The starting design is a 67-residue helical minibinder that has no well-defined position on its target, a bacterial protein containing a cyclic nucleotide-binding domain. Every structure described here, and every gain, loss or lack of change, is a computational estimate rather than a measurement.

Target sequence: METTEKPHPHFMWKDLFRPGKNEKTDMLDVLKDNILFATLTRRELKYLSSLLYERVYQQDEPVFKQNDRGIGMYLIAKGRIAINTHNPQGDVHVTTLAEGNFFGELALIDPENIRTATAIAMDRTALIGFFKPDLMEIIERKPDMGAKILFQLALVLGRRLLETTEKITFLTRTKGMVLPHDEIV

Starting design: MSADIRRKLRVLAENGLKNDAVALARGLLRIERQAREEGLPPAETRRRYGEVEQMLDDAYNDVIAKQ

A model of the two together, with the target as the first chain:
């Protein structure tokens, strides 16, 4: 047990090529319950799980920060994530996400892939990362599987658009038009 | 994988982006394996490898700009 010192700098190459998995959570159950993967077969879910791995975050550990470039999304296997933004008036808590939720999915398709918020673990949290290179491999090697995932992603993004449109409509003229032009995507 | 790519991956990992670094490295290594073992054509290999390398470069440059 190391009591006084940890290695610095961390030796990235050993970590990058280490084949170990830290599966404290039943990953297949987490994946099959996620809307992005809900139409995948059991065999496709097993393949997906072979591409991914879980990481545990400690309380207050950031997953990513606002304005970072992102290349993927995270599924919450256990624990809670705070989504916060920083603007000129200060930090704003946007929402808390818990087990079964996911975040950061826009980075899978957005050419800008800039994080619009900071994601921080609120307690000991296990996340499964799904990144653009993983999606690229699925699309190239298993195009039917890739199409299923992309269709579900489109549904999620479409739902977000509808929710935004409903908020704008509530503030404008579905009861009365305040703005001359509807917001469009 | 080139030494310059490995260096950039290390910089990401040391700056709180270890997950991104792992994902980028795995992506590059998968493309190298496909070229070696699965007949991925050289032009397609270069295209796919370049896409992941650009993701790495973008992330690396963001880290450097914040230091």
């Amino acid at each position: 047990m190391e009591t006084t010192e940890k290695p610095h700098p961390h030796f990235m190459w050993k970590d990058l090529f280490r084949p170990g998995k830290n599966e404290k959570t039943d990953m297949l159950d987490v994946l099959k319950d996620n809307i992005l993967f809900a139409t995948l077969t059991r065999r496709e879910l097993k393949y997906l799980s072979s591409l991914l791995y879980e990481r545990v975050y400690q309380q207050d550990e950031p997953v990513f920060k606002q304005n970072d470039r992102g290349i993927g999304m995270y599924l919450i296997a256990k624990g809670r994530i705070a989504i916060n933004t920083h603007n000129p008036q200060g930090d704003v808590h946007v929402t808390t996400l818990a087990e079964g939720n996911f975040f950061g999915e826009l980075a899978l398709i957005d050419p800008e892939n800039i994080r619009t918020a900071t994601a921080i673990a609120m307690d000991r949290t296990a996340l499964i990362g799904f990144f653009k290179p993983d999606l690229m491999e699925i699309i190239e090697r298993k195009p039917d599987m890739g199409a299923k995932i992309l269709f579900q992603l489109a549904l999620v993004l479409g739902r977000r658009l509808l929710e935004t449109t409903e908020k704008i409509t509530f503030l404008t003229r579905t009861k009365g038009m305040v703005l001359p032009h509807d917001e469009i995507v | 994988m080139s030494a310059d790519i490995r260096r950039k991956l290390r910089v990401l990992a040391e700056n709180g982006l270890k997950n991104d670094a792992v994902a980028l490295a795995r992506g590059l290594l998968r493309i190298e394996r496909q070229a070696r073992e699965e007949g991925l054509p050289p032009a397609e290999t270069r295209r796919r490898y370049g896409e992941v390398e650009q993701m790495l470069d973008d992330a690396y440059n963001d880290v450097i700009a914040k230091q």

Each design is made from the best one so far, called the template, and compared with it.

N19Q outperforms the starting design in silico by a wide margin. The binder now adopts a defined pose, in which Gln19, on its second helix, hydrogen-bonds to the backbone of target Tyr53 and to Tyr57. It also lies against both tyrosines and against Arg55, Tyr74 and Phe131. An amide suits this strand surface, whose aromatic rings come with polar groups, and the extra methylene may help it reach them in this context. N19Q becomes the template.

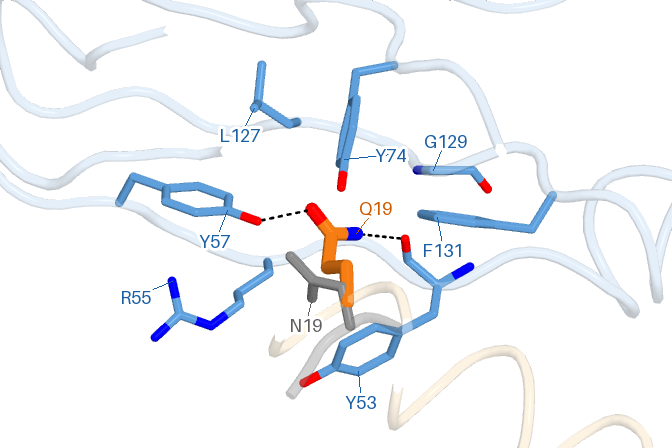
N19Q beside target Tyr53, Arg55, Tyr57, Tyr74 and Phe131, with the old side chain gray, the new one orange and target residues blue. Here and below, any dashes link polar atoms that lie close in one sampled model; the text counts only contacts that most of the models share.

L24M, further along the same helix, underperforms the template. Methionine rests on the target's loop residue Ile71, as leucine does, and binder Asp20 gains a hydrogen bond to the Ile71 backbone. However, binder Gln19 loses its hold on target Tyr57, and binder Lys18 leaves target Arg55. The longer, unbranched side chain may seat the helix slightly differently, at its neighbors' expense.

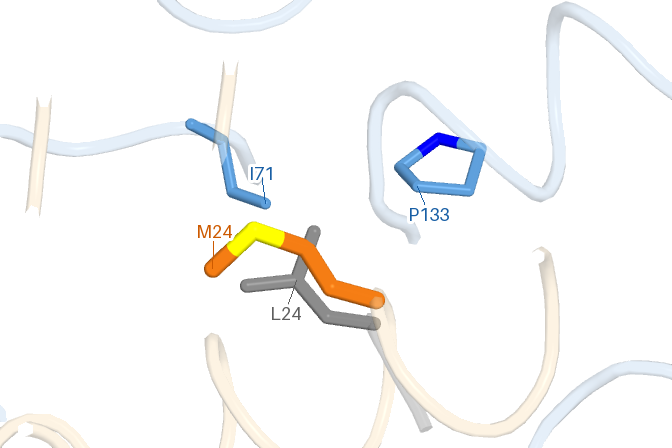
L24M with target Ile71 and Pro133.

With D20S+A23M+R47V, the binder is far less likely to bind, by the model, and no reliable pose emerges. In the template, binder Asp20 hydrogen-bonds to target Tyr74 and lies against Ile71 and Phe131, while binder Ala23 also meets Phe131. Binder Arg47, on the third helix, forms a salt bridge with target Glu140. Serine shortens the first side chain, methionine may crowd the second site, and valine removes a charge, but their effects cannot be separated.

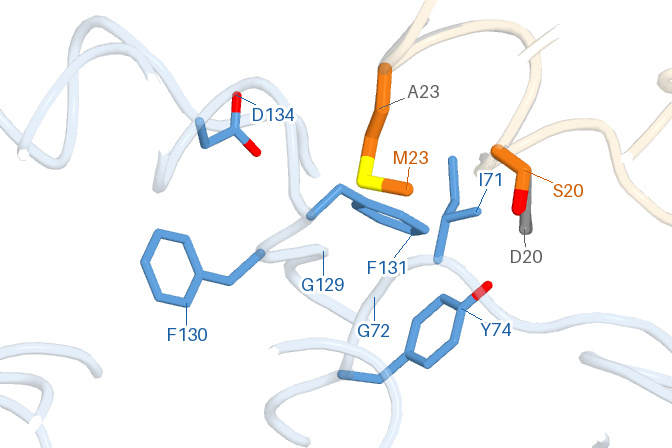
D20S and A23M laid onto the template's pose, near target Ile71, Tyr74 and Phe131.

R30K+R47M+E51Y falls far below the template in silico and also lacks a defined pose. These replacements all face the target's helices. In the template, binder Arg30 pairs with target Asp134 and touches Leu51 and Glu137, binder Arg47 pairs with target Glu140, and binder Glu51 rests on target Met136. Altering two arginines opposite an acidic surface is a plausible cause, although the bulky tyrosine could also contribute.

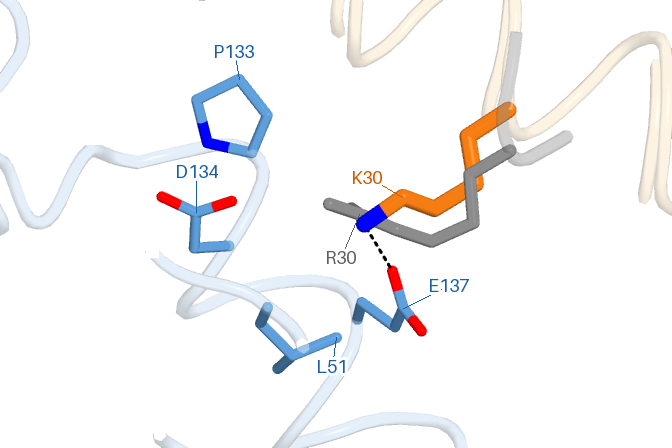
R30K with target Leu51, Asp134 and Glu137.

Q19G makes binding less likely, by the model. Glycine only grazes target Tyr57, Tyr74 and Phe131, both hydrogen bonds made by Gln19 disappear, and binder Asp20 loses contact with Phe131. The aromatic patch appears to favor a side chain that can fill it and bond to it, and glycine may also loosen the helix.

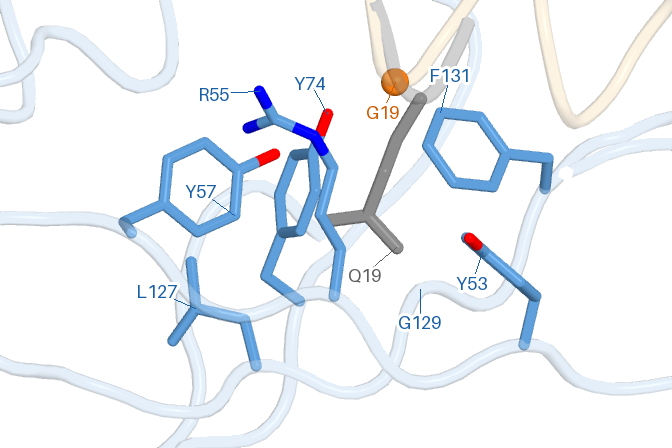
Q19G facing target Tyr53, Arg55, Tyr57, Tyr74 and Phe131.

A23G+R26V+R30L underperforms heavily, leaving the binder's placement unresolved. It removes the methyl group that binder Ala23 sets against target Phe131, the side chain with which binder Arg26 hydrogen-bonds to the backbone of target Leu16, and the charge that binder Arg30 offers target Asp134. Valine and leucine cannot supply those polar interactions, though no single replacement can be blamed.

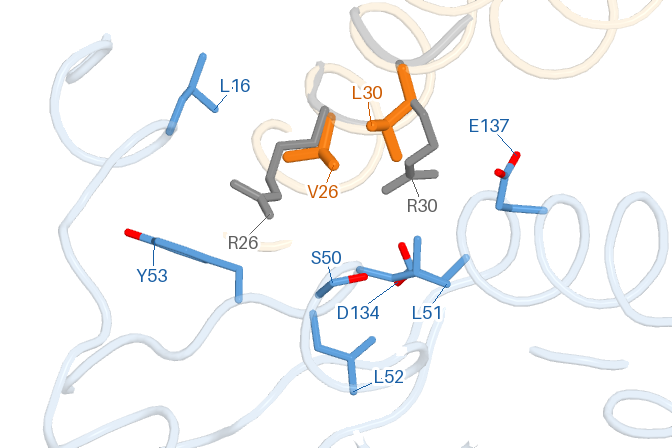
R26V and R30L laid onto the template's pose, near target Leu16, Leu51, Asp134 and Glu137.

R6E+R10Q+Q34F also underperforms the template in silico, though less severely. On the binder's first helix, Glu6 keeps the contact Arg6 makes with target Trp13, and position 10 moves from target Phe11 to Met12. On the second, Phe34 leans on target Arg141 in place of the hydrogen bond from Gln34 to target Glu137. Binder Asp20 also loses its bond to target Tyr74, binder Arg47 its bridge to Glu140, and binder Asp62 its contact with Arg69. The cost may lie in these scattered losses, which cannot be traced to one replacement.

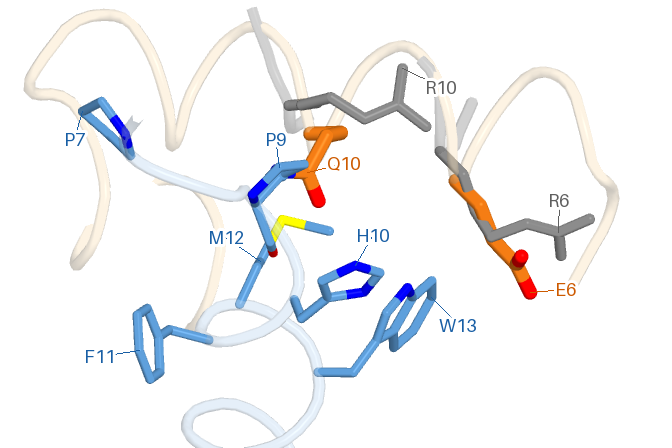
R6E and R10Q near target Phe11, Met12 and Trp13.

R30K alone leaves the binder much less likely to bind, by the model, although it keeps the positive charge. Lysine forms a salt bridge with target Glu137 but gives up the arginine's bridge to Asp134 and its contact with Leu51. Further away, binder Lys18 turns from target Arg55 to pair with Asp15, and binder Gln19 no longer lies against target Tyr53. The position seems to need arginine's reach and broad guanidinium group, which can engage Asp134 while the side chain rests on Glu137. This replacement could by itself account for the decline of R30K+R47M+E51Y.

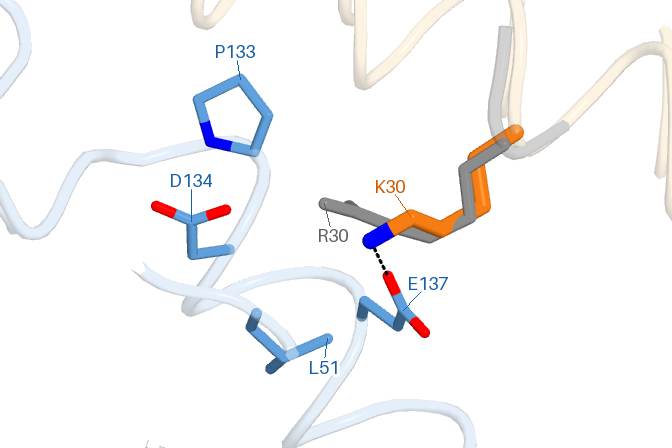
The single replacement R30K with target Leu51, Asp134 and Glu137.

The template also outperforms R47A in silico. The salt bridge to target Glu140 is gone, and alanine makes no lasting contact of its own. Binder Ala13 and Val52 also lose touch with target Phe11 and Pro133, respectively. A long, positive side chain at position 47 probably helps hold the third helix against the target's acidic face.

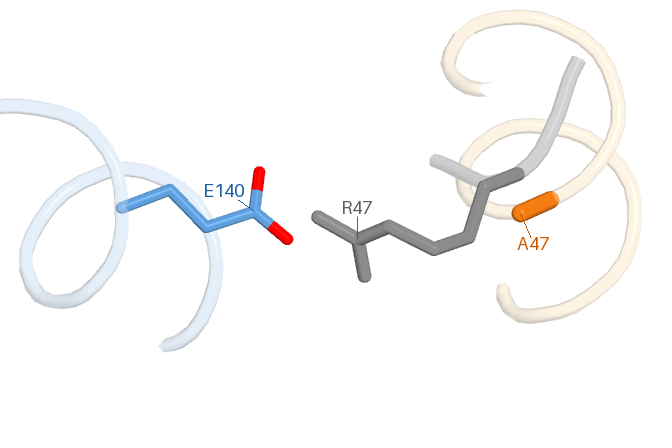
R47A opposite target Glu140.

V22E is more likely to bind than the template, by the model. Where binder Val22 rests on target Tyr53, glutamate forms a salt bridge with target Arg55 and lies against Phe17. The pose shifts, separating binder Arg6, Ala13 and Gln19 from target Trp13, Phe11 and Tyr53, respectively. The charge pair may outweigh those losses, although the movement makes this attribution uncertain. The design carrying N19Q+V22E becomes the template.

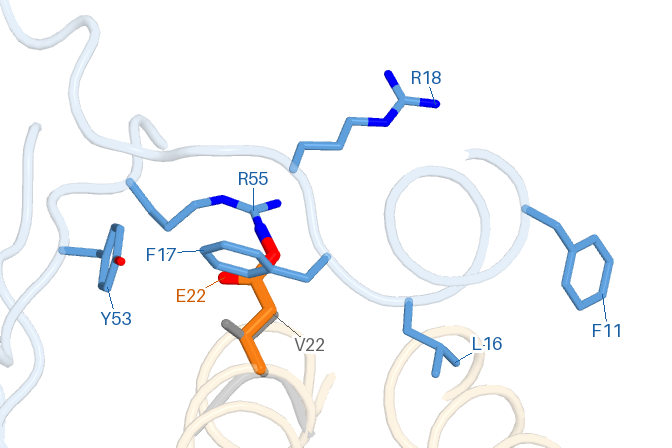
V22E with target Phe17, Tyr53 and Arg55.

L24F underperforms the new template by a large margin, and the binder no longer settles in a defined pose. Leucine at this position lies against target Ile71. Phenylalanine is also hydrophobic, but its rigid ring may not fit the space beside that loop, in keeping with the earlier decline with methionine.

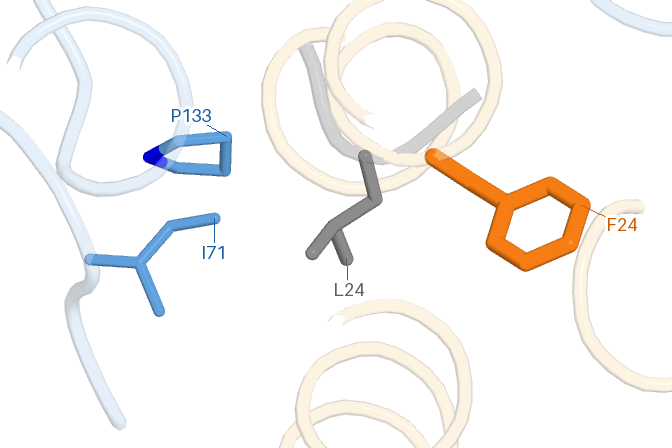
L24F laid onto the template's pose, near target Ile71 and Pro133.

A13E+Q19N+L29E outperforms the template in silico, and the pose shifts again. Binder Gln19 has a single hydrogen bond in the template, to target Tyr57, whereas Asn19 bonds to Arg55, Tyr57 and Tyr74 and still lies against Tyr74 and Phe131. Binder position 13 has no persistent contact before or after, and position 29 gives up leucine's contact with target Trp13 without finding another.

The richer bonding is an appealing explanation, but the two glutamates could act indirectly, and no design separates the three replacements. Asparagine is also the residue of the poorly placed starting design, so the better amide length evidently depends on the surrounding sequence and pose. This design becomes the template, keeping Glu22 while position 19 returns to asparagine.

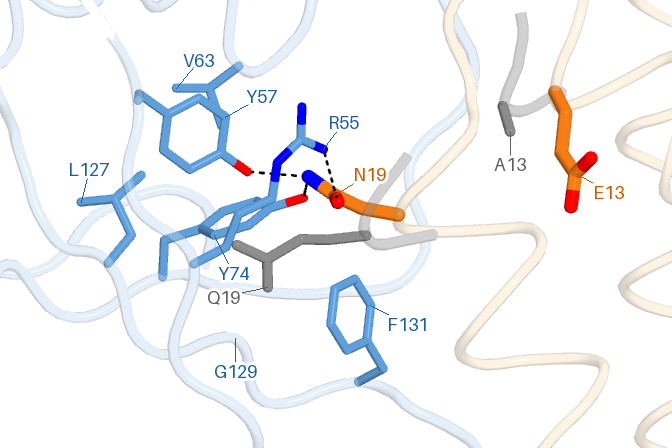
Q19N and A13E, shown with target Arg55, Tyr57, Tyr74 and Phe131.

L24Y makes the binder far less likely to bind, by the model. Tyrosine still touches target Ile71, and the only other change is that binder Arg33 moves away from the like-charged target Arg141, so the contacts do not explain the decline. With methionine, phenylalanine and tyrosine all below leucine, a close requirement on shape is the simplest inference.

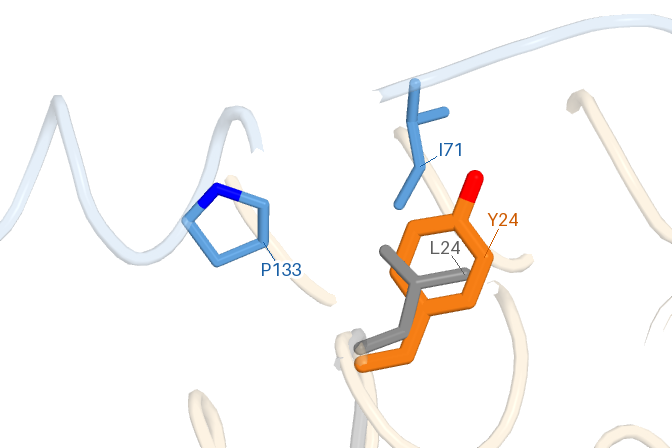
L24Y with target Ile71 and Pro133.

K18Q performs about as well as the template in silico and is not carried forward. Lysine and glutamine both merely brush target Arg55, and binder Arg33 again moves away from target Arg141. Position 18 seems too peripheral for its charge to matter much.

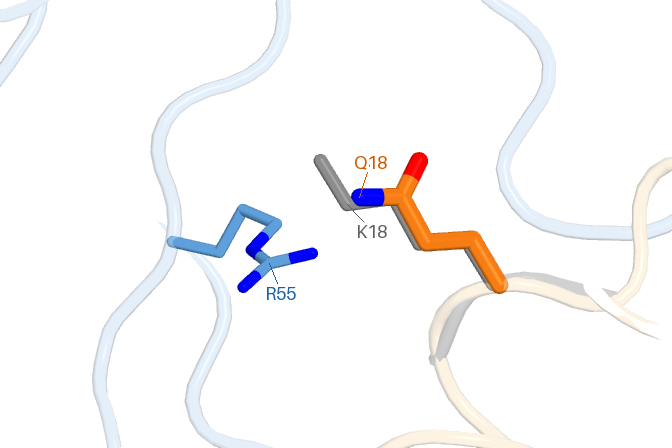
K18Q beside target Arg55.

R48F, on the third helix, underperforms sharply. Phenylalanine keeps the arginine's contact with target Glu140 but cannot form its salt bridge to Glu137. Binder Arg30 switches from resting on Glu137 to pairing with it and reaches target Leu51, while binder Gln34 meets target Arg141. Two like-charge approaches also disappear, binder Arg33 with target Arg141 and binder Glu44 with target Glu140. These adjustments apparently do not compensate for placing an uncharged ring beside two carboxylates.

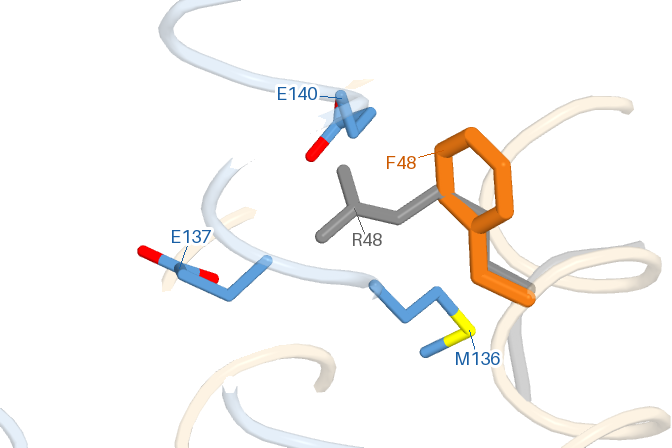
R48F with target Met136, Glu137 and Glu140.

By the model, R30K+R47H+R48Q is much less likely to bind than the template. Binder Lys30 again pairs with target Glu137 instead of Asp134. His47 makes no stable contact, and Gln48 only skims target Met136 and Glu140, so all three original salt bridges are lost. Binder Gln34 also loses its bond to Glu137, and binder Val52 takes over from Met55 against Met136. The individual shares are unknown, but the result agrees with the single replacements at each position.

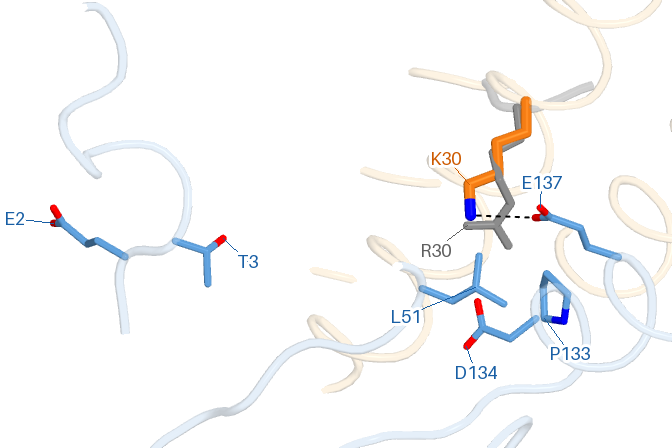
R30K, from the triple replacement, with target Leu51, Asp134 and Glu137.

The best design overall is the template produced by A13E+Q19N+L29E, which differs from the start only by A13E+V22E+L29E. It far outperforms the starting design in silico and has a confidently predicted interface. None of the three glutamates is among its final contacts, so their benefit may be indirect.

Final design: MSADIRRKLRVLEENGLKNDAEALARGLERIERQAREEGLPPAETRRRYGEVEQMLDDAYNDVIAKQ

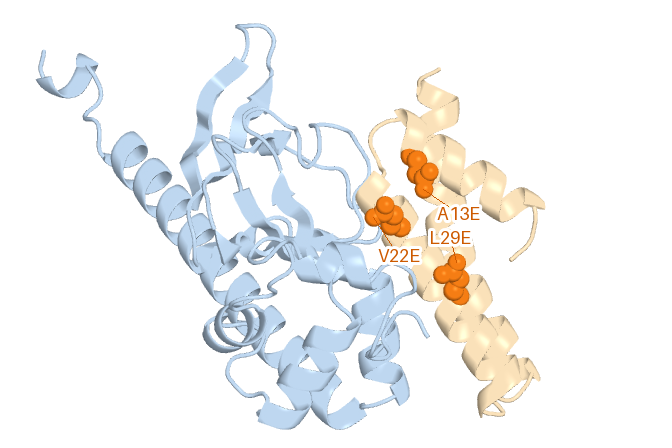
The final complex, with the target pale blue, the binder pale orange and the side chains that differ from the start as orange spheres.

On this target, the predictions favor a binder that engages two neighboring surfaces. At the aromatic strands and adjacent loop, they favor an amide at binder position 19 that can hydrogen-bond among target Arg55, Tyr57 and Tyr74, with its length matched to the pose. They also favor leucine at position 24 against target Ile71, and glutamate over valine at 22. Binder Asp20, bonded to the Ile71 backbone, and Ala23, against target Phe131, complete this patch, although neither is tested alone.

At the acidic helix, the predictions favor arginines at binder positions 30, 47 and 48, paired with target Asp134, Glu140 and Glu137, respectively. Further contacts, not tested individually, join binder Gln34 to target Glu137, Glu38 to Arg141, Glu51 and Met55 to Met136, Asp62 to Arg69, and Lys66 to Asp68. Position 18 tolerates glutamine. The modelled results argue against glycine at 19, methionine or an aromatic ring at 24, uncharged residues at 47 or 48, and even the seemingly conservative lysine at 30.